The target was phenol hydroxylase from Acinetobacter.

Target sequence: MPVVSYQSNYVGQVRDSQDQFNGHQLLFIEWLGHFSIASPIAVLVKPEMTFQNLIDQVLAASSFVNVDDWKNIDWSKVKWTHFKKSMIVELNSSLAQAGISHKSMLTFETPALTGI

Starting nanobody, numbered sequentially along the chain: DVQLVESGGGSVQAGGSLRLSCAASGRSIINFVVAWFRQAPGKEREFVVAISTSSGRTSYADSVKGRFTISVDNAKDTVYLQMNSLKPEDTAVYYCAAVELTPDPYLEFQYWGLGTQVTVSS

This is the structural model for those sequences.
């Protein structure tokens, strides 16, 4: 059976959106209300990363840990937003399951901590 | 380690063009992601564009898509940003950043240039 008849040149000429930088997607993460170093960090992350892994592996290795308030964060009370829309975060949910996509801005807020 | 030096910034009237260069030294930047970021005074740093130096895959911010083109010359370890149809809102310091692309679950841009100023007057 000739494979050419139904696997011709119609197949997936443009598949560049499937693999964002070797499976990574660009993510910007901002800690709201911490003005002296409040620039978003920029990272490449796998979409299957959970929010718990994001906290433990990405944020804990970032410059955010140098802010005095870092040691006082209660992650159970953190408010999360995606492009300025509030979201409810399940820490065991992946970024993909939460709708976090390539080039997303993710913001977390620690209401009891002011960062002044 | 990798050292990045931007060049090609300057002043131009709206509608004009500039070409930025990001020259890498220290190590080859093959198999890296190289990106341009920009920051205007009083604003947060903003992603502009990224390229995989091995695959040539690119990703552009919506605000620059169709006007900016990124490319790489692996023989020179240099990444270029062609900026056309410039607008006053493109005024910023442009930073080149890079990260080696590994299987790790996350990668942080750890190499940064000092930036080059782009000013677009109306």
């Amino acid at each position: 059976m000739p494979v050419v008849s139904y696997q011709s040149n119609y197949v997936g000429q443009v598949r560049d959106s499937q693999d964002q930088f070797n499976g990574h997607q660009l993510l910007f993460i901002e800690w709201l209300g911490h003005f002296s170093i409040a620039s978003p960090i920029a990272v490449l992350v796998k979409p299957e990363m959970t929010f718990q892994n994001l906290i433990d592996q990405v944020l804990a290795a970032s410059s955010f840990v140098n802010v005095d308030d870092w040691k006082n964060i209660d992650w159970s009370k953190v408010k999360w937003t995606h492009f300025k829309k509030s979201m409810i975060v399940e820490l065991n949910s992946s970024l993909a399951q939460a709708g976090i996509s390539h080039k997303s801005m993710l913001t977390f807020e620690t209401p009891a901590l002011t960062g002044i | 380690d990798v050292q990045l030096v931007e060049s090609g910034g300057g002043s131009v009237q709206a509608g004009g063009s500039l070409r930025l260069s990001c020259a890498a030294s220290g190590r080859s930047i093959i198999n890296f992601v190289v990106a341009w970021f920009r920051q205007a005074p009083g604003k947060e740093r903003e992603f502009v564009v990224a390229i995989s130096t091995s695959s040539g895959r690119t990703s552009y911010a919506d605000s620059v898509k169709g006007r900016f083109t990124i490319s790489v010359d692996n023989a020179k370890d240099t990444v270029y940003l062609q900026m056309n149809s410039l607008k006053p809102e493109d005024t910023a310091v442009y930073y080149c950043a890079a990260v080696e692309l590994t299987p790790d679950p996350y990668l942080e841009f750890q190499y940064w240039g000092l930036g080059t100023q782009v000013t677009v007057s109306s």

All structures and binding effects were computed rather than measured, and may be mistaken.

## Design 1

The binder received two CDR3 swaps, P to E at position 105 and L to G at position 107. P105 had made a backbone hydrogen bond with target K46, while L107 had touched target H24 and L44. Incorporating both was predicted to leave affinity about the same, so the starting nanobody remained the baseline. E105 bonded through its backbone to target H24 instead, and G107 preserved a backbone bond with target L44. Binder V99 now met that leucine, possibly offsetting the lost packing.

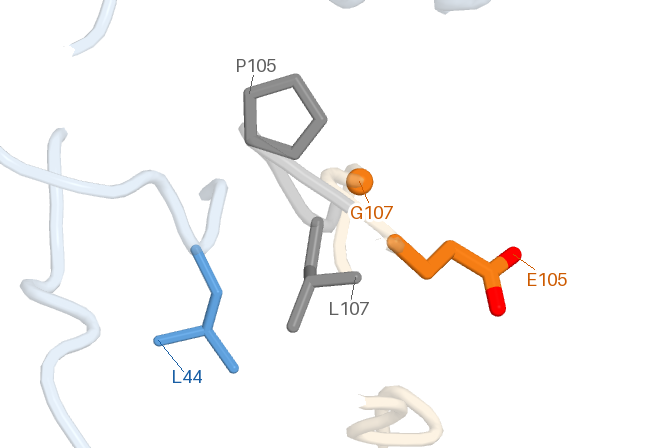
Positions 105 (P to E) and 107 (L to G) near target L44, with the old binder overlaid on the new pose, old side chains gray, new ones orange and target residues blue. Throughout, dashed lines are the polar contacts of just the one model drawn; a bond that most other predictions lack is treated as absent in the text.

## Design 2

The swap was V to F at position 33 in CDR1, where valine had rested against target F21 and L44. In the prediction, this mutant looked like a large step backward. No reliable pose emerged, perhaps because the ring was too bulky for the space.

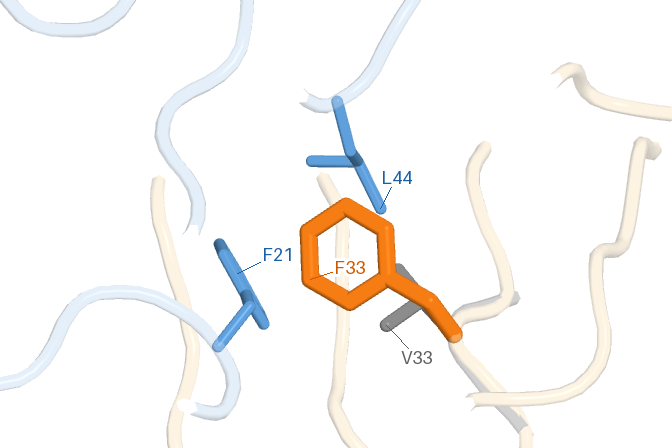
V to F at position 33, overlaid on the earlier pose beside target F21 and L44.

## Design 3

In CDR2, R to N at position 57 replaced an arginine that had only grazed target S17, D19, Q20 and F21. The computed call was no real difference, and the baseline stood. The pose shifted and N57 hydrogen-bonded to the backbone of target Q20, an exchange that apparently brought little net gain.

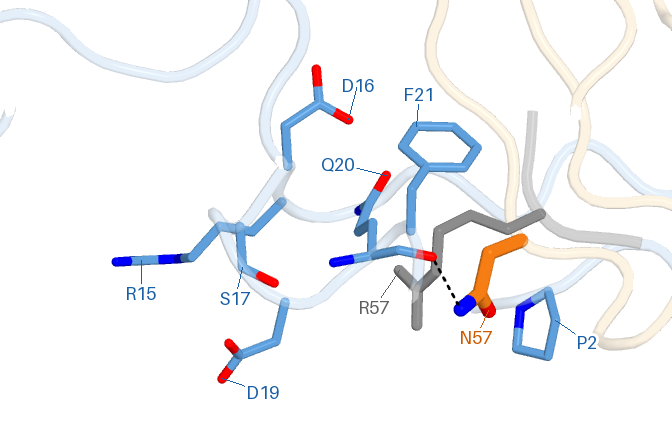
R to N at position 57, with target S17, D19, Q20 and F21.

## Design 4

This design paired S to N at position 59 in CDR2 with Y to R at position 106 in CDR3. S59 had touched target F21 and bonded to H102, while Y106 had lain against target V45, M49, Q57 and V58. Modelling suggested that the pair severely hindered recognition, and it yielded no dependable pose. A charge would plausibly suit the tyrosine's largely hydrophobic patch poorly, although either swap could have been responsible.

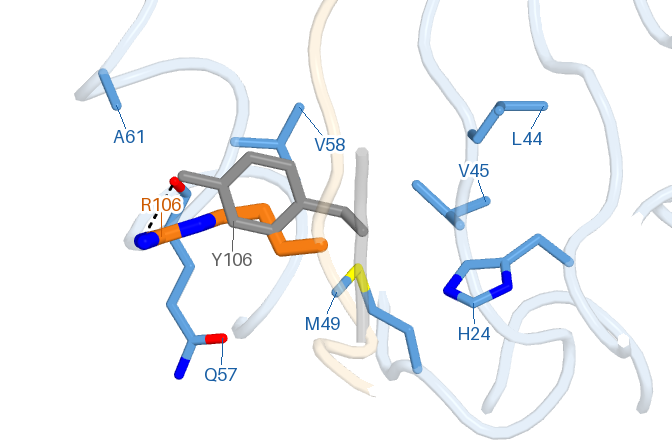
Y to R at position 106, with target V45, M49, Q57 and V58.

## Design 5

V to G at position 99 removed a CDR3 side chain that had just brushed target L44. In this variant, predicted recognition was far poorer than in the baseline. The binder could not be placed reliably. So light a contact did not explain the loss, but valine may have supported the loop's shape.

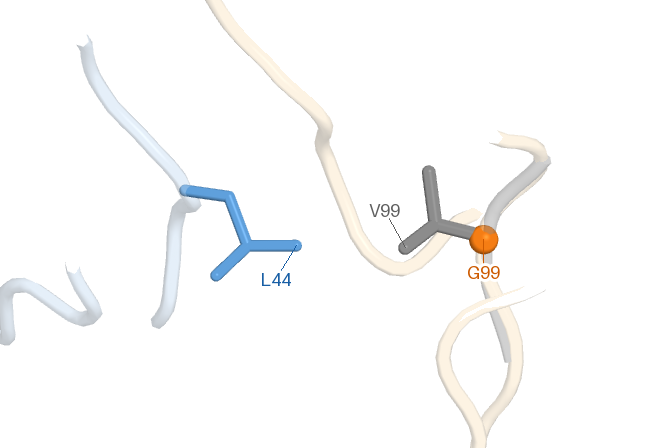
V to G at position 99, overlaid on the earlier pose near target L44.

## Design 6

CDR3 received L to P at position 101 and D to G at position 104. L101 had contacted target F21 and N22, and the D104 backbone had bonded to target H24. Incorporating both was predicted to reduce affinity sharply. No convincing complex formed, possibly because a rigid proline and a flexible glycine together reshaped the loop.

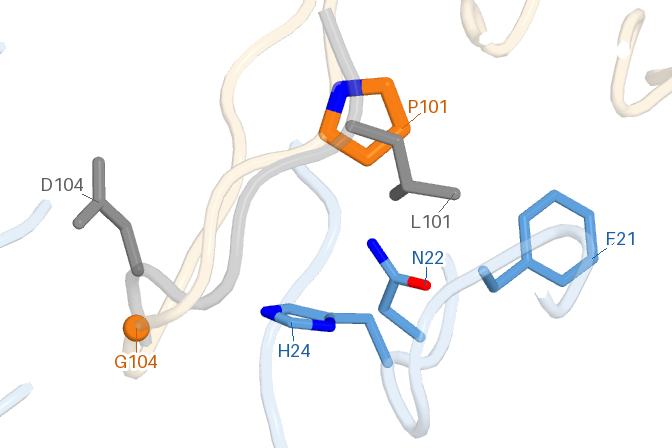
L to P at position 101 and D to G at position 104, with target F21, N22 and H24.

## Design 7

V to R at position 33 accompanied R to F at position 57. The valine had sat against target F21 and L44, and the arginine had skimmed the target loop around Q20. The modelled mutant looked like a major setback, with no trustworthy pose. A long, charged residue probably fitted the valine's nonpolar site badly, though the swaps were not separated.

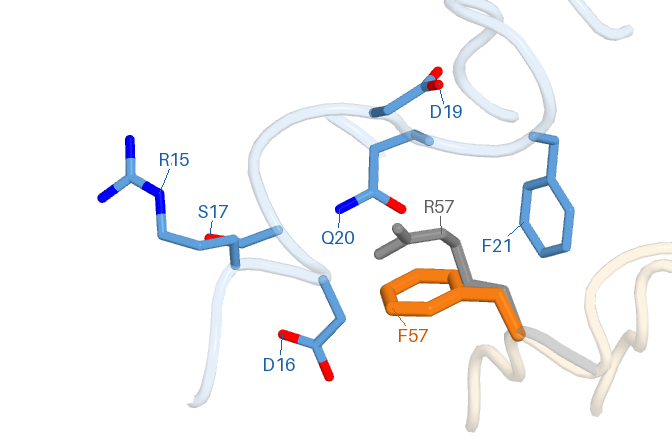
R to F at position 57, overlaid on the earlier pose near target D19, Q20 and F21.

## Design 8

L to I at position 101 altered the leucine lying against target F21 and N22. The computed call was worse, and the binder's placement was uncertain. Isoleucine is similarly hydrophobic but branches closer to the backbone, which suggested that shape mattered here.

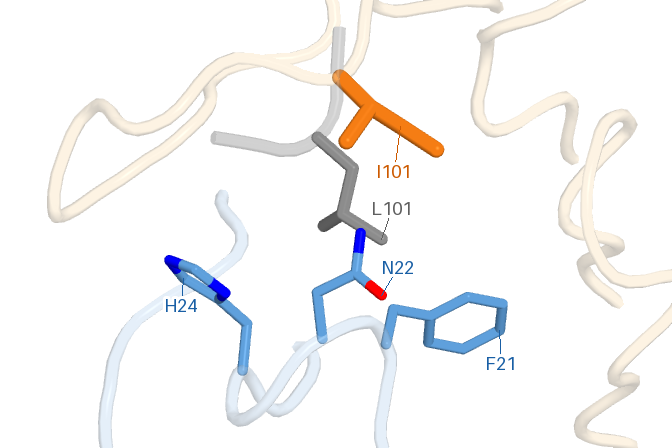
L to I at position 101, with target F21, N22 and H24.

## Design 9

Two CDR2 swaps, A to R at position 50 and T to M at position 58, replaced residues in faint contact with target F21. Modelling suggested that they greatly hindered recognition. With no reliable pose the cause stayed open, although the longer side chains may have crowded that ring.

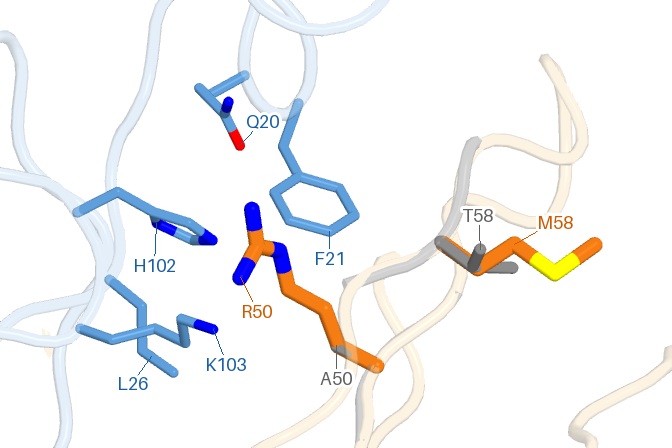
A to R at position 50 and T to M at position 58, overlaid on the earlier pose near target F21, L26 and H102.

## Design 10

The swaps were P to D at position 103 and P to E at position 105. P103 had scarcely reached target K46, with which P105 had shared a backbone bond. In this variant, predicted recognition improved over the baseline, and both swaps were carried forward. D103 hydrogen-bonded to target N22, E105 retained the backbone bond, and binder R45 met target S39. The added polar contact or a less constrained loop could have contributed.

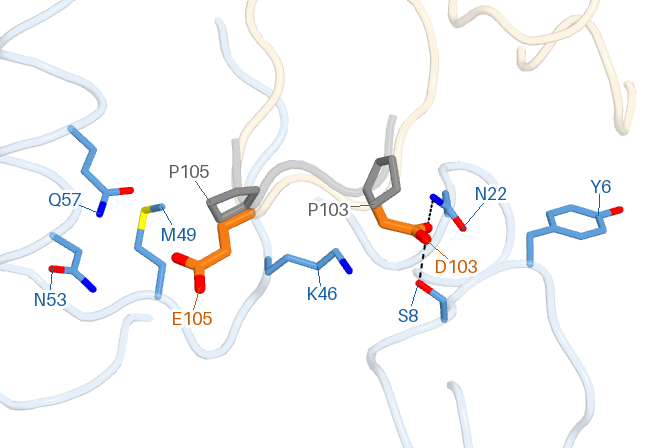
P to D at position 103 and P to E at position 105, with target N22, K46 and M49.

## Design 11

L to M at position 101 came with E to G at position 105. L101 had touched target F21 and N22, and E105 had bonded to the backbone of target K46. Incorporating the pair was predicted to reduce affinity. Those contacts survived and M101 also reached target H24, so the contacts offered no clear explanation. Greater loop flexibility was one possibility.

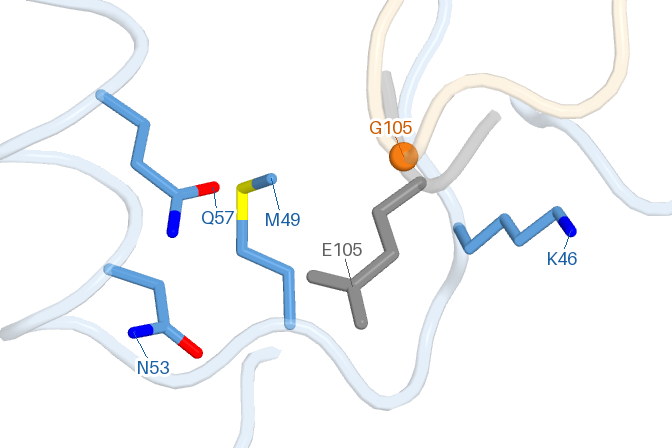
E to G at position 105, with target K46, M49, N53 and Q57.

## Design 12

L to G at position 107, now alone, removed the side chain that had leaned on target H24 and L44. The mutant looked like an improvement in the prediction and became the baseline. G107 kept the backbone bond to target L44, while binder V99, F37 and R45 gained contacts with target L44, F28 and P40, respectively. Losing bulk may have let the surfaces settle together. Design 1 differed from this one only in lacking D103, suggesting that the benefit relied on that earlier swap.

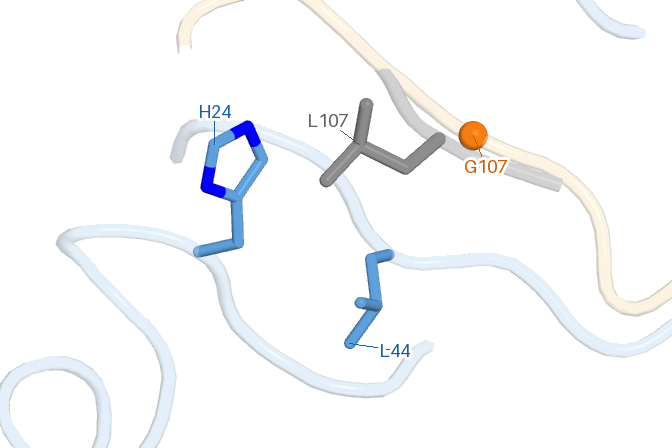
L to G at position 107, with target H24 and L44.

## Design 13

Late in CDR3, E to L at position 108 joined Q to N at position 110. E108 had touched target V43, whereas Q110 had no lasting partner. The computed call was better, and both swaps entered the baseline. L108 contacted target V43, A61 and S62, binder F109 gained packing against target L44, and N110 stayed unengaged. Leucine plausibly suited this mostly nonpolar patch better than glutamate, but its effect was not isolated.

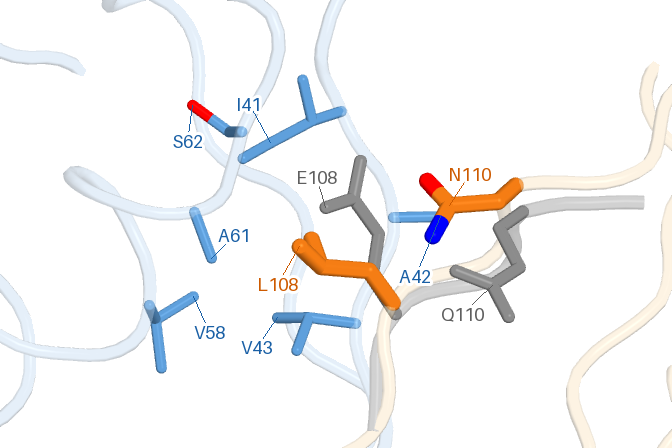
E to L at position 108 and Q to N at position 110, with target V43, A61 and S62.

## Design 14

This design combined A to F at position 50 with L to V at position 101. Both old residues had pressed against target F21, and L101 also against target N22. Modelling suggested that the combination strongly hindered recognition. F50 reached target F21, L26 and H102, but V101 made only glancing contacts and binder S59 lost its packing against target F21. Crowding at one site and underfilling at the other were plausible causes.

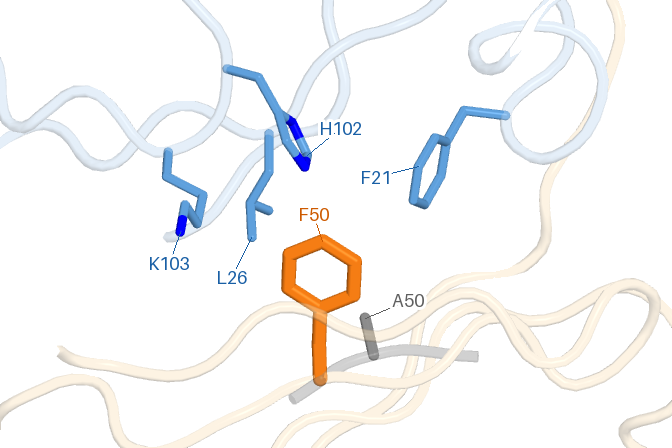
A to F at position 50, with target F21, L26, H102 and K103.

## Design 15

The swaps were S to Y at position 55 in CDR2 and T to D at position 102 in CDR3. S55 had made no consistent contact, while the T102 backbone had bonded to target N22. In this variant, predicted recognition was poorer than in the baseline. Neither new residue engaged the target steadily, and binder E105 lost its bond to target K46. Another negative charge beside binder D103, D104 and E105 may have disturbed the loop.

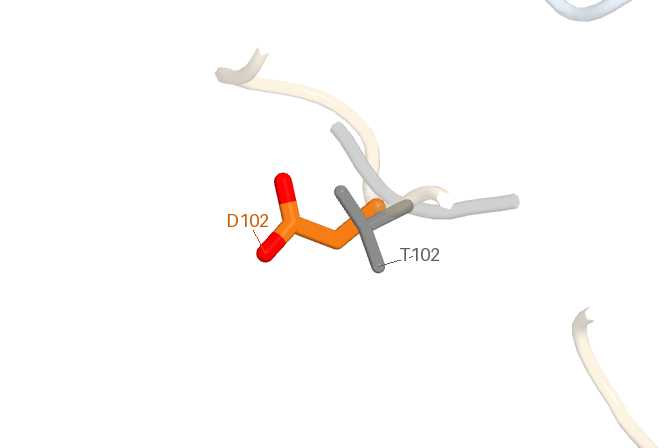
T to D at position 102, with no target residue near enough to draw.

## Design 16

V to W at position 33 was paired with T to N at position 102. V33 had contacted target F21 and L44, and T102 had bonded to target N22. Incorporating both was predicted to lower affinity. W33 touched target Q20 and F21 but not L44, binder S52 lost its packing against target F21, and N102 found no stable partner. The large ring may have displaced its neighbours, though the lost bond could also have mattered.

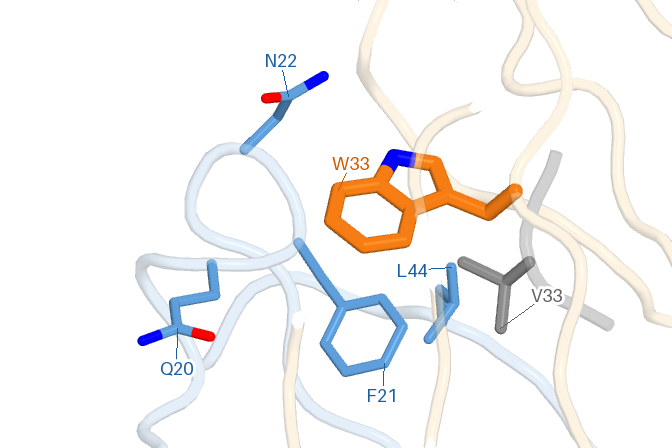
V to W at position 33, with target Q20, F21, N22 and L44.

## Design 17

S to D at position 59 accompanied D to V at position 103. S59 had engaged target F21 and H102, and D103 had hydrogen-bonded to target N22 and K46. The computed call was far worse. D59 kept the serine's partners, touched target Q20 and formed a salt bridge with target K103, but V103 had no steady contact. Losing the CDR3 bonds, or partly burying a charge at position 59, may have outweighed the salt bridge.

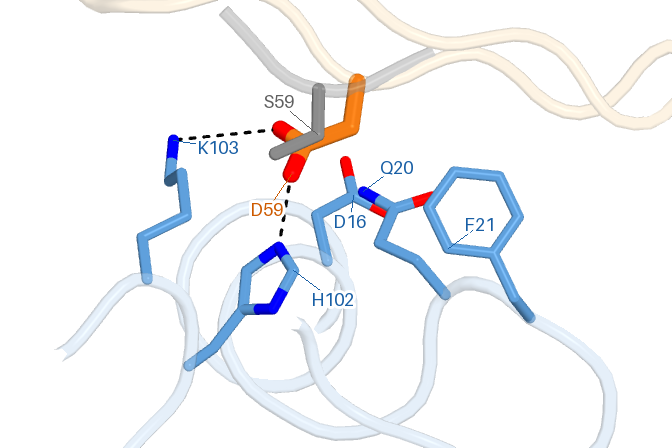
S to D at position 59, with target Q20, F21, H102 and K103.

## Design 18

CDR3 received D to S at position 104 and F to N at position 109. The D104 backbone had bonded to target H24, while F109 had covered target L26, A42, V43 and L44 and shared a backbone bond with A42. Modelling suggested that the swaps badly hindered recognition. The pose moved, S104 only grazed target H24, and N109 held no steady contact. A small amide probably could not replace the ring on these hydrophobic strands, although position 104 may have contributed.

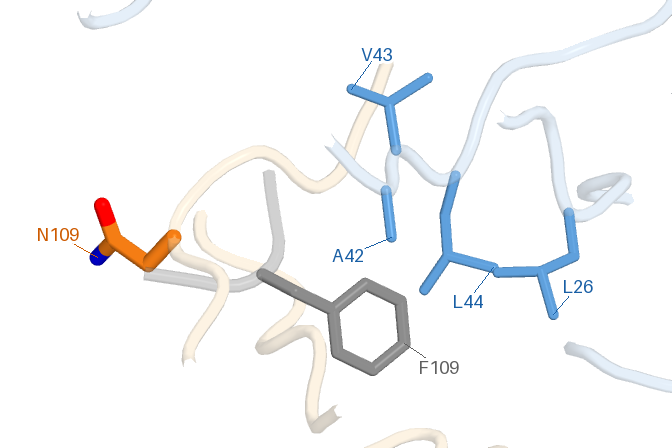
F to N at position 109, with target L26, A42, V43 and L44.

## What the predictions favored

Design 13 was the best overall, with far better predicted binding than the start. It carried D103, E105, G107, L108 and N110, and its interface was modelled with confidence.

Final sequence: DVQLVESGGGSVQAGGSLRLSCAASGRSIINFVVAWFRQAPGKEREFVVAISTSSGRTSYADSVKGRFTISVDNAKDTVYLQMNSLKPEDTAVYYCAAVELTDDEYGLFNYWGLGTQVTVSS

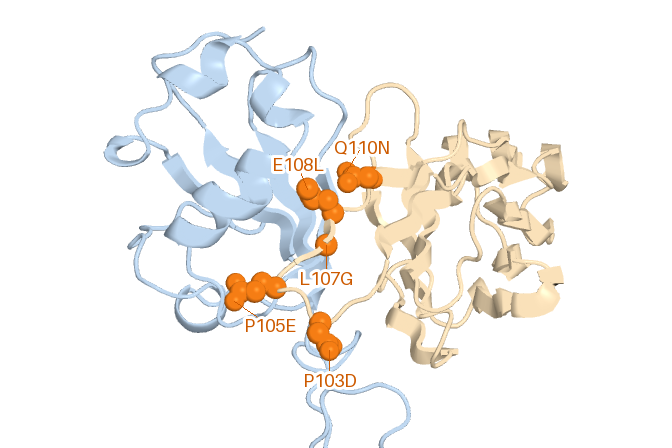
The whole final complex, with the target pale blue, the binder pale orange and side chains that differ from the start as orange spheres.

The predictions favored a CDR3 that bonded through its backbone to target A42, L44 and K46, with aromatic or aliphatic side chains at binder Y106, L108 and F109 covering the adjacent strand and helix. Aspartate at binder position 103 supplied a hydrogen bond to target N22, and in its presence glycine was preferred at 107. Framework F37 and F47 added aromatic packing around target F28.

Around target F21, the predictions favored compact binder residues at V33, A50 and S59, with leucine at 101 and the nearby V99 and T102 retained. Changes to avoid, several seen only in pairs, were bulk at binder positions 33 and 50, glycine at 99, replacement of L101, and charged or small polar residues in place of the rings at 106 and 109.